# Tuning a minibinder against a molybdopterin-binding domain protein

The surface this binder covers is a stretch of β-strands, rich in aromatic and aliphatic side chains and bordered by polar and charged loops. It belongs to an oxidoreductase molybdopterin binding domain-containing protein from Acidobacteriaceae, and the sequence shown may be just one domain of it.

Target sequence: MKTLRLTLLSALLLAPLAQAQMDHASRPKGTPSTTLTVTAAGKTTTYSPADLAALPQKTVKVANAHTHTDQTYTGPLLTDLLAKSGADTGKPLLRTYIKALGTDKYWVLYSGIEIDPASHLGDTIVALTLDGQPLTENGAFQLVSSDDKKPQRWVRNLTALTVVLPE

Starting binder, 75 residues: DEEEEAGLRVFREDGRDADGNPYRRFSIAGGEDADPEVARMAERLFLNLVRHDLEVPPEFRDFLDRHPQFARMLQ

Predicted starting complex, target first:
Amino acid sequence: MKTLRLTLLSALLLAPLAQAQMDHASRPKGTPSTTLTVTAAGKTTTYSPADLAALPQKTVKVANAHTHTDQTYTGPLLTDLLAKSGADTGKPLLRTYIKALGTDKYWVLYSGIEIDPASHLGDTIVALTLDGQPLTENGAFQLVSSDDKKPQRWVRNLTALTVVLPE
Amino acid sequence: DEEEEAGLRVFREDGRDADGNPYRRFSIAGGEDADPEVARMAERLFLNLVRHDLEVPPEFRDFLDRHPQFARMLQ
């Protein structure tokens, strides 16, 4: 497919892209997140870090080109948290999306397919720790996806998740 | 990461399902600077794409004509 060669040529636009990635660290930070609100199945549930720590924990290891080290994030699968919140994580999940919101108003849409372990190779977690320590600059919660090549979708200071169903 | 328009970012990545078969992942991100009307339309378009029906409903044709980076992501 010609798209692979076009993506290599798109690398010539890396200055704005690289600035956007570095702007995660340099842009004004929102309030550090301390709770996570999940809206699913017509109800809203608010969680503390301890509530998420009680769920089964998964580990996502990623390379950090800026520190020249691997980083290890740990936290529950997003789908396990959604199920705990009352979402139907079976086939109905495949027809939904999840809006993830940070305290700085940054938001990302995740498809139900890409977070479902039965449908997608890779894990999406709500990280609670980085390298065995609580998150400090990114609040108490951060989304991390093992299959992403870049951290642009990993919402920092994560404060809200909304399961959005078709109308 | 591919393009920005009206305060939105559009991502397209190839992925693999649990059986190893390829599929295309789409994602949209925005922030406080996102144009609220454009963001609303983009969310509704994204919802249609996650239903595995990649047919673009006719009501999105005018939106895609005005925002060609979203149209390119559907190719």
């Amino acid at each position: 497919m010609k798209t692979l060669r076009l993506t290599l040529l798109s690398a010539l636009l890396l200055a704005p892209l690289a600035q956007a990635q570095m702007d995660h660290a340099s842009r004004p930070k929102g309030t550090p997140s301390t709770t996570l609100t999940v809206t699913a199945a017509g109800k809203t549930t608010t969680y503390s870090p301890a509530d998420l720590a009680a769920l089964p924990q998964k580990t996502v290891k990623v390379a950090n080109a800026h520190t020249h080290t691997d980083q290890t994030y740990t936290g529950p699968l997003l789908t396990d948290l959604l199920a705990k919140s009352g979402a139907d994580t079976g086939k109905p999940l495949l027809r939904t999306y999840i809006k993830a919101l940070g305290t700085d108003k940054y938001w990302v849409l995740y498809s139900g397919i890409e977070i479902d372990p039965a449908s997608h190779l890779g894990d999406t977690i709500v990280a609670l720790t980085l390298d065995g320590q609580p998150l400090t600059e990114n609040g108490a919660f951060q989304l991390v996806s093992s299959d992403d090549k870049k951290p642009q979708r990993w919402v920092r200071n994560l404060t809200a998740l909304t399961v959005v169903l078709p109308e | 990461d591919e393009e920005e328009e009206a305060g939105l970012r559009v991502f397209r990545e190839d992925g693999r399902d649990a059986d190893g078969n390829p599929y295309r992942r789409f994602s949209i991100a925005g922030g406080e600077d996102a144009d609220p009307e454009v963001a609303r339309m983009a969310e509704r378009l994204f919802l249609n794409l996650v239903r595995h029906d990649l047919e673009v409903p006719p009501e999105f044709r005018d939106f895609l004509d005005r925002h060609p980076q979203f149209a390119r992501m559907l190719q």

The binder's third strand pairs with the target backbone at W107 and L109, while its first helix lies across target Y97, L109 and S111. All structures and outcomes described here are computed, by predicting each complex and scoring its interface, and none is measured. Each variant is made from, and compared with, the best design so far, called the parent sequence.

## 1. R to Q at position 25

Q: What happens when the binder's third strand takes the mutation R to Q at position 25?

A: The mutation is predicted to be tolerated, with no gain, so the parent sequence stays. R25 forms salt bridges with target E114 and D148 and a hydrogen bond to the D147 backbone, whereas glutamine only rests against E114. Arginine also sits near the positive target R153, so relief from that repulsion may offset the lost bonds.

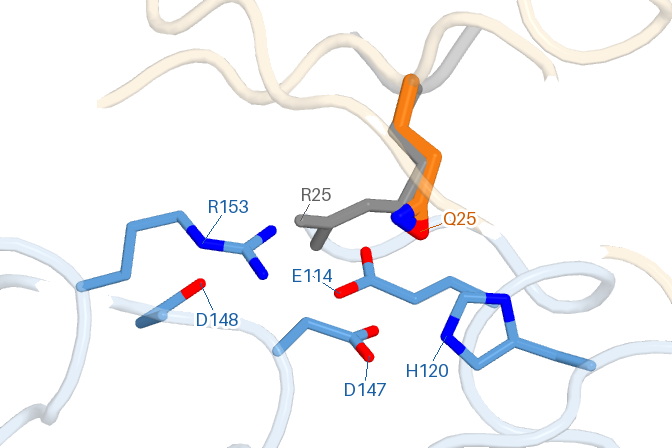
R to Q at position 25, with the old side chain in gray, the new one in orange, and target E114, H120, D147, D148 and R153 in blue. Dashes in these pictures mark polar contacts in a single prediction; the text follows the consensus of the predictions, so the two can differ.

## 2. G to W at position 30

Q: How does G to W at position 30, further along that strand, fare?

A: This variant is far less likely to bind, by the model, and is dropped. G30 makes a backbone hydrogen bond with target W107, but with tryptophan the binder can no longer be placed reliably. The large ring probably has no room where the strands pair, or the backbone may need glycine's flexibility.

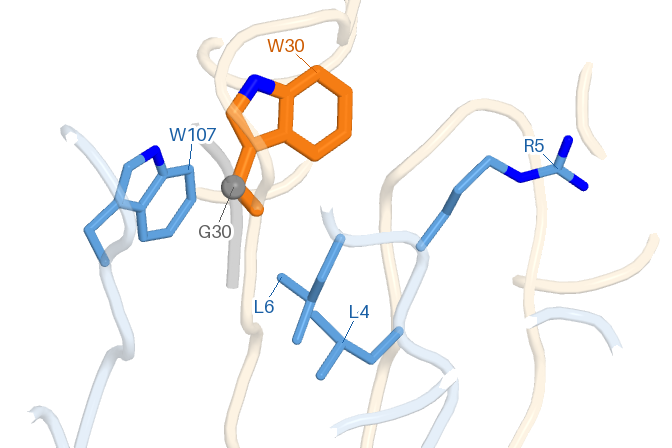
G to W at position 30, with target L4, R5, L6 and W107.

## 3. G to K at position 20

Q: What does G to K at position 20, in a binder loop, do?

A: The variant is level with the parent sequence by the score and is not kept. The binder shifts on the target, but neither residue makes a lasting contact, so the added charge seems to find no partner.

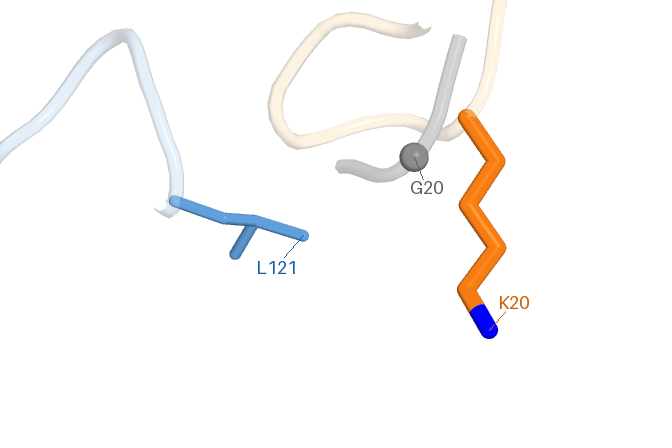
G to K at position 20, with target L121.

## 4. A to N at position 18

Q: In the same loop, what follows from A to N at position 18?

A: Affinity is expected to stay about the same, and alanine remains. A18 touches target S119 and shares a backbone hydrogen bond with it. Asparagine instead lies against target H120 and L121 and bonds to their backbone. As the binder shifts, it loses the bond from R25 to target D147, the salt bridge from E43 to target K99, and the contact of F46 with target Y97. Gains and losses plausibly cancel.

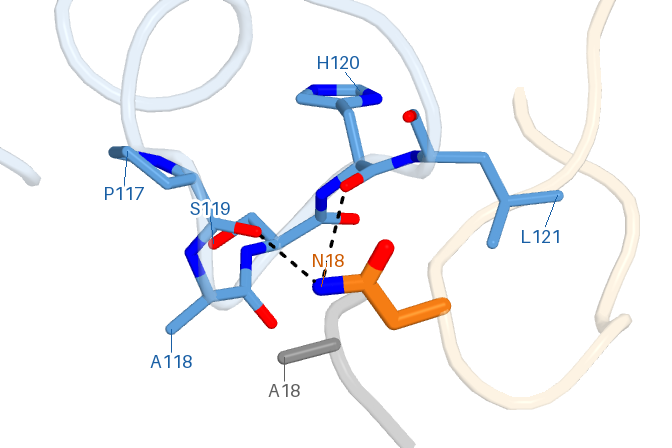
A to N at position 18, with target P117 through L121.

## 5. G to R at position 15

Q: How does the binder respond to the loop mutation G to R at position 15?

A: It is about as likely to bind as before, by the model, so the parent sequence stands. Glycine has no stable contact, while arginine reaches target D147 and forms a salt bridge. Binder R25, however, loses its bond to the D147 backbone, which suggests that one interaction is traded for another.

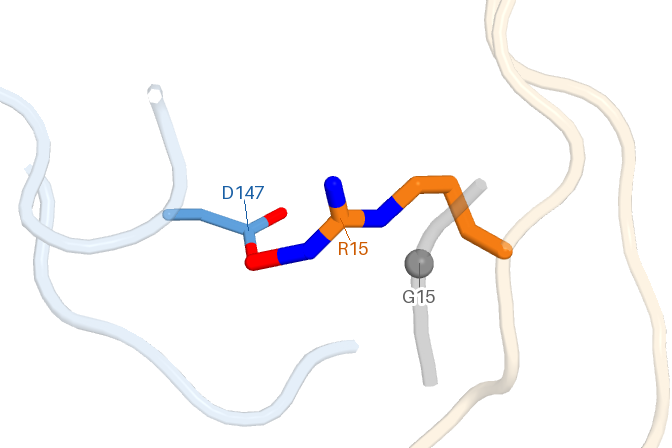
G to R at position 15, with target D147.

## 6. H to N at position 67

Q: What is the effect of H to N at position 67, in a loop near the binder's C-terminus?

A: The mutation is predicted to improve binding and enters the parent sequence. Neither residue holds a contact with the target, although binder V50 now meets target T96. The effect may be indirect, and the contacts do not establish its cause.

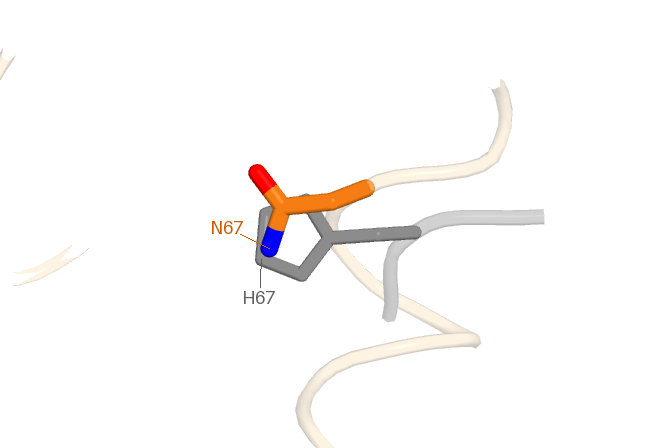
H to N at position 67, with no target residue near enough to be drawn.

## 7. A to E at position 18

Q: With N67 in place, what comes of A to E at position 18?

A: The score does not separate this variant from the parent sequence, which is retained. The loop's backbone hydrogen bond moves from target S119 to H120. Binder Y23 and R25 both lose contact with H120, but Y23 picks up target L121 and R25 gains a salt bridge with target D147. This region appears to have several comparable arrangements.

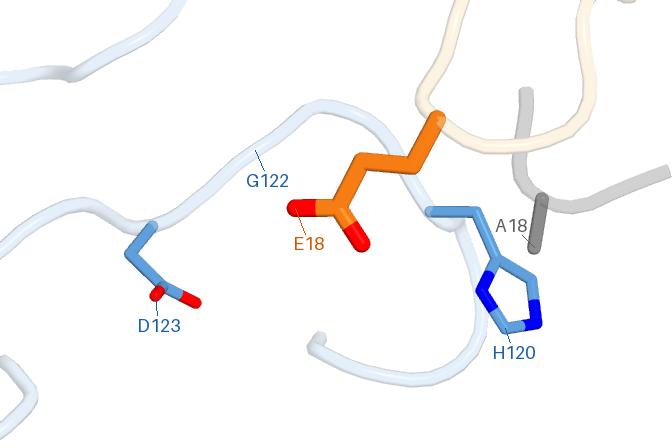
A to E at position 18, with the old binder overlaid on the new pose beside target H120, G122 and D123.

## 8. L to A at position 47

Q: What about L to A at position 47, in the binder's first helix?

A: This mutation is expected to enhance affinity and is carried forward. Alanine touches target Y97 and P166 just as leucine does, but the binder settles differently. Its E43 now leans on Y97, its R51 bonds to the P166 backbone, and its R25 forms a salt bridge with target D147. Meanwhile, binder A18 lets go of target S119, and Y23 loses its hydrogen bond to target H120. The smaller side chain may let the helix seat more comfortably.

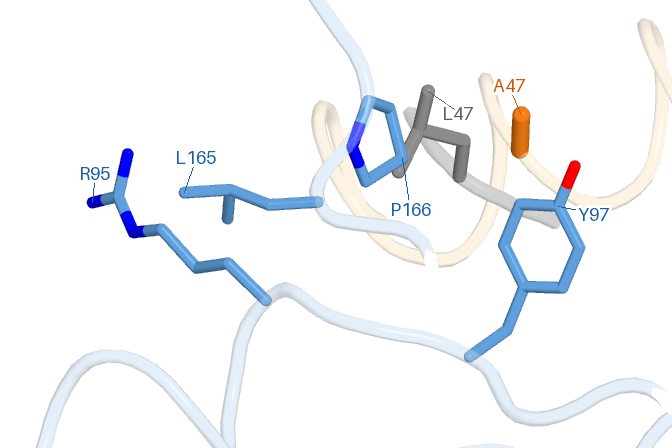
L to A at position 47, with target R95, Y97, L165 and P166.

## 9. E to D at position 32

Q: What does E to D at position 32, in the loop after the third strand, change?

A: The shorter acid is predicted to be tolerated without benefit, and E32 stays. Both residues lie against target K105 and carry the same charge, which may explain the tie. The binder moves and its R51 loses the bond to target P166, at no evident cost.

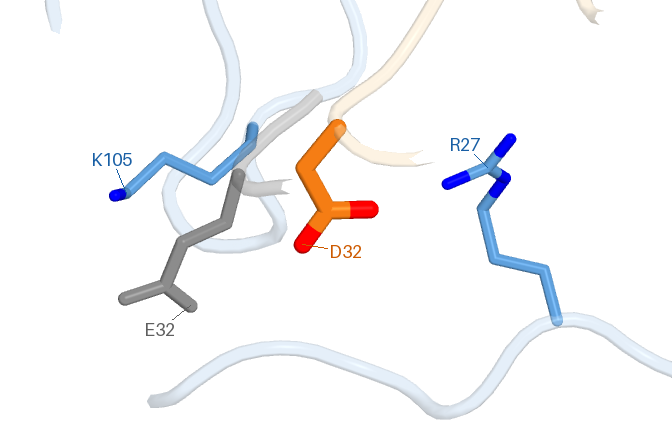
E to D at position 32, with target R27 and K105.

## 10. R to P at position 24

Q: Just before the third strand, how does R to P at position 24 turn out?

A: The variant is superior by the score and becomes the parent sequence. Arginine only grazes target L6 and T7, and proline has no consistent contact. In the shifted complex, binder R16 touches target L121 and shares a backbone hydrogen bond with it, and Y23 regains its bond to target H120. Binder R25 loses its salt bridge with target D147, and S27 its packing against target R153. Proline restricts the backbone and may steady the adjoining loop.

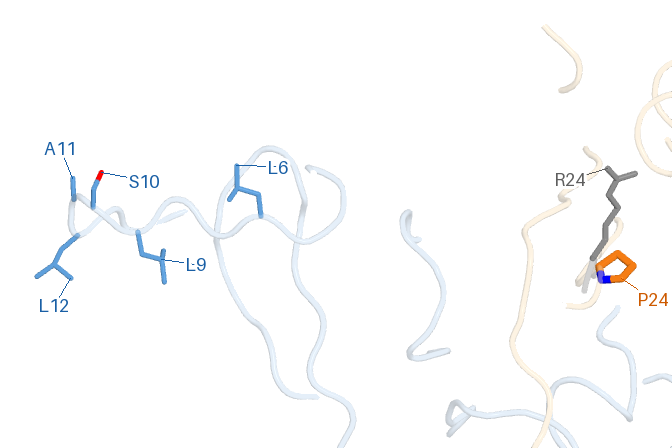
R to P at position 24, with target L6, L9, S10, A11 and L12.

## 11. F to L at position 46

Q: Back in the first helix, what results from F to L at position 46?

A: The mutation is predicted to be severely damaging and is discarded. F46 spans target Y97, L109, Y110 and S111, while leucine reaches only Y97 and L109. A new contact between binder A39 and target W107 does not make up the difference. The short, branched side chain probably fills this patch poorly compared with a flat ring.

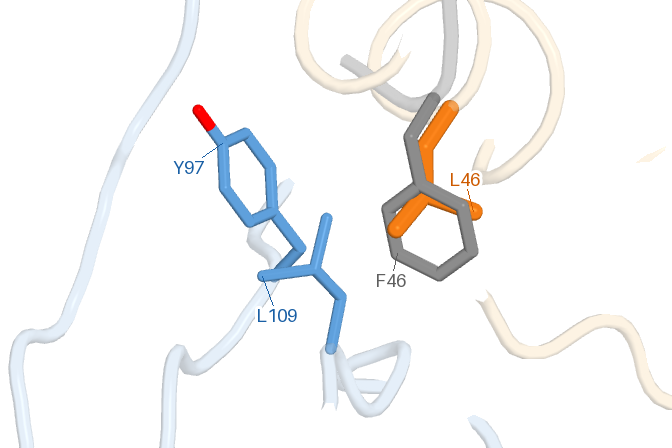
F to L at position 46, with the old binder overlaid on the new pose beside target Y97 and L109.

## 12. L to F at position 54 and Q to A at position 69

Q: What happens when L to F at position 54, in a loop, comes with Q to A at position 69, in the third helix?

A: Together they are predicted to be advantageous, and both are kept. F54 rests on target S111, where leucine has no persistent contact, and neighboring binder D53 gains a salt bridge with target R95. Position 69 has no stable contact before or after. The larger ring may extend the interface, but neither mutation is tested alone, so the credit belongs to the pair.

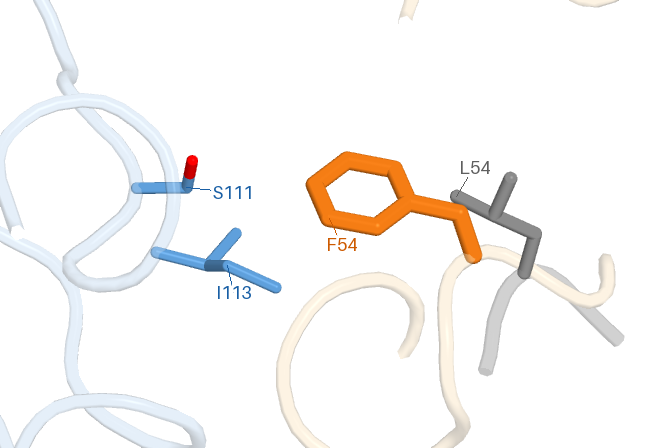
L to F at position 54, with target S111 and I113.

## 13. E to D at position 4

Q: How does E to D at position 4, in the binder's first strand, compare?

A: Predicted binding is essentially unchanged, and the mutation is left behind. Glutamate just brushes target A20 and aspartate has no regular partner, so there is probably little to lose here.

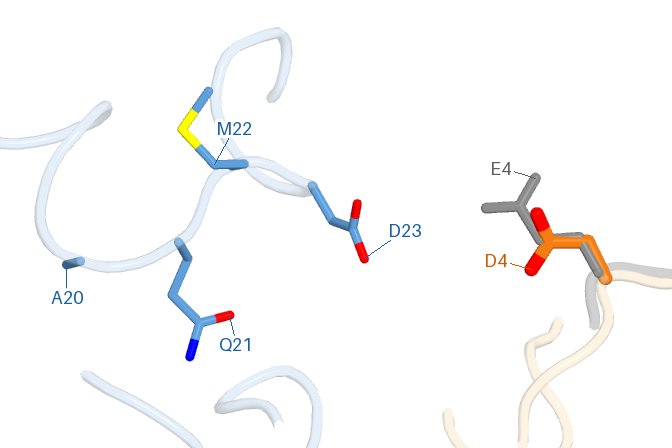
E to D at position 4, with target A20 through D23.

## 14. A to E at position 18

Q: What does A to E at position 18 do in the present parent sequence?

A: It is again neutral by the score, and alanine stays. The backbone hydrogen bond to target S119, present once more in the parent sequence, survives. Glutamate lies against target A118 instead of S119, and binder R25 loses touch with target H120. A bond made through the backbone plausibly asks little of the side chain.

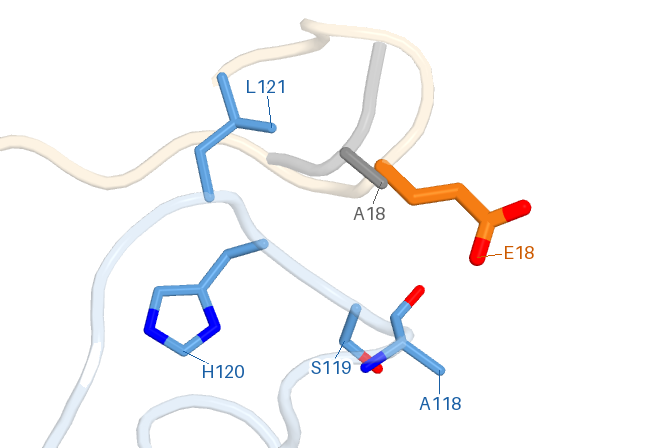
A to E at position 18, with target A118 through L121.

## 15. F to M at position 46

Q: What is the outcome of F to M at position 46, in the first helix?

A: Methionine is predicted to be tolerated, though it does not displace F46. Like leucine, it keeps target Y97 and L109 and gives up Y110 and S111, so those lost contacts cannot alone explain leucine's result. Here binder V50 also gains contacts with target Y97 and P166. The longer, flexible chain may permit a repacking that branched leucine does not.

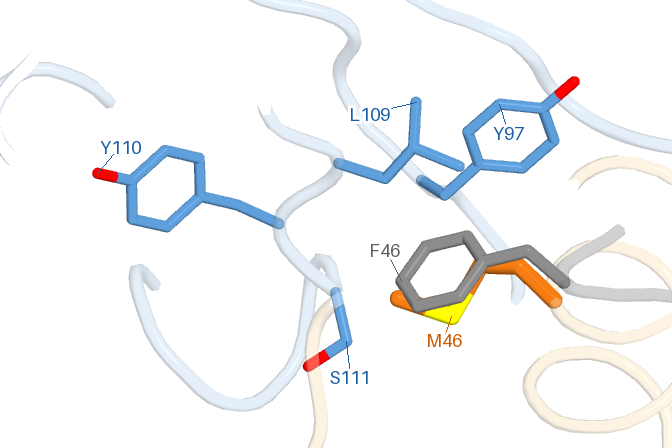
F to M at position 46, with target Y97, L109, Y110 and S111.

## The final design and what the target favors

The best design is variant 12, which is far superior to the start by the score and has a confidently predicted interface. It carries R to P at position 24, L to A at position 47, L to F at position 54, H to N at position 67 and Q to A at position 69.

Final sequence: DEEEEAGLRVFREDGRDADGNPYPRFSIAGGEDADPEVARMAERLFANLVRHDFEVPPEFRDFLDRNPAFARMLQ

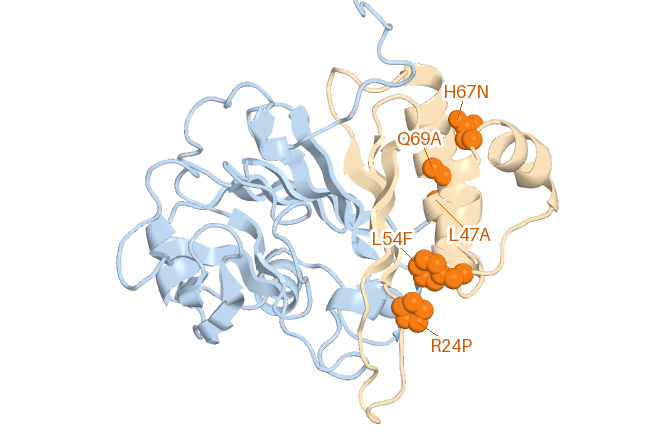
The whole final complex, with the target in pale blue, the binder in pale orange, and side chains that differ from the start as orange spheres.

The predictions favor a binder strand that pairs with target W107 and L109 through the backbone of G30 and I28. Beside it, they favor a helix covering target Y97 and L109, with phenylalanine or flexible methionine at position 46 and a small residue such as alanine at 47. Binder E43 and D53 flank this patch with salt bridges to target K99 and R95. F54 and A69 are favored as a pair, and P24 and N67 appear to help without lasting contacts of their own.

The polar rim looks more forgiving. Binder R25 complements target E114 and D148, yet glutamine does about as well, and the mutations tried at positions 4, 15, 18, 20 and 32 make little difference. What the predictions warn against is disturbing the center of the interface, with a bulky residue such as tryptophan at position 30 or with leucine at position 46.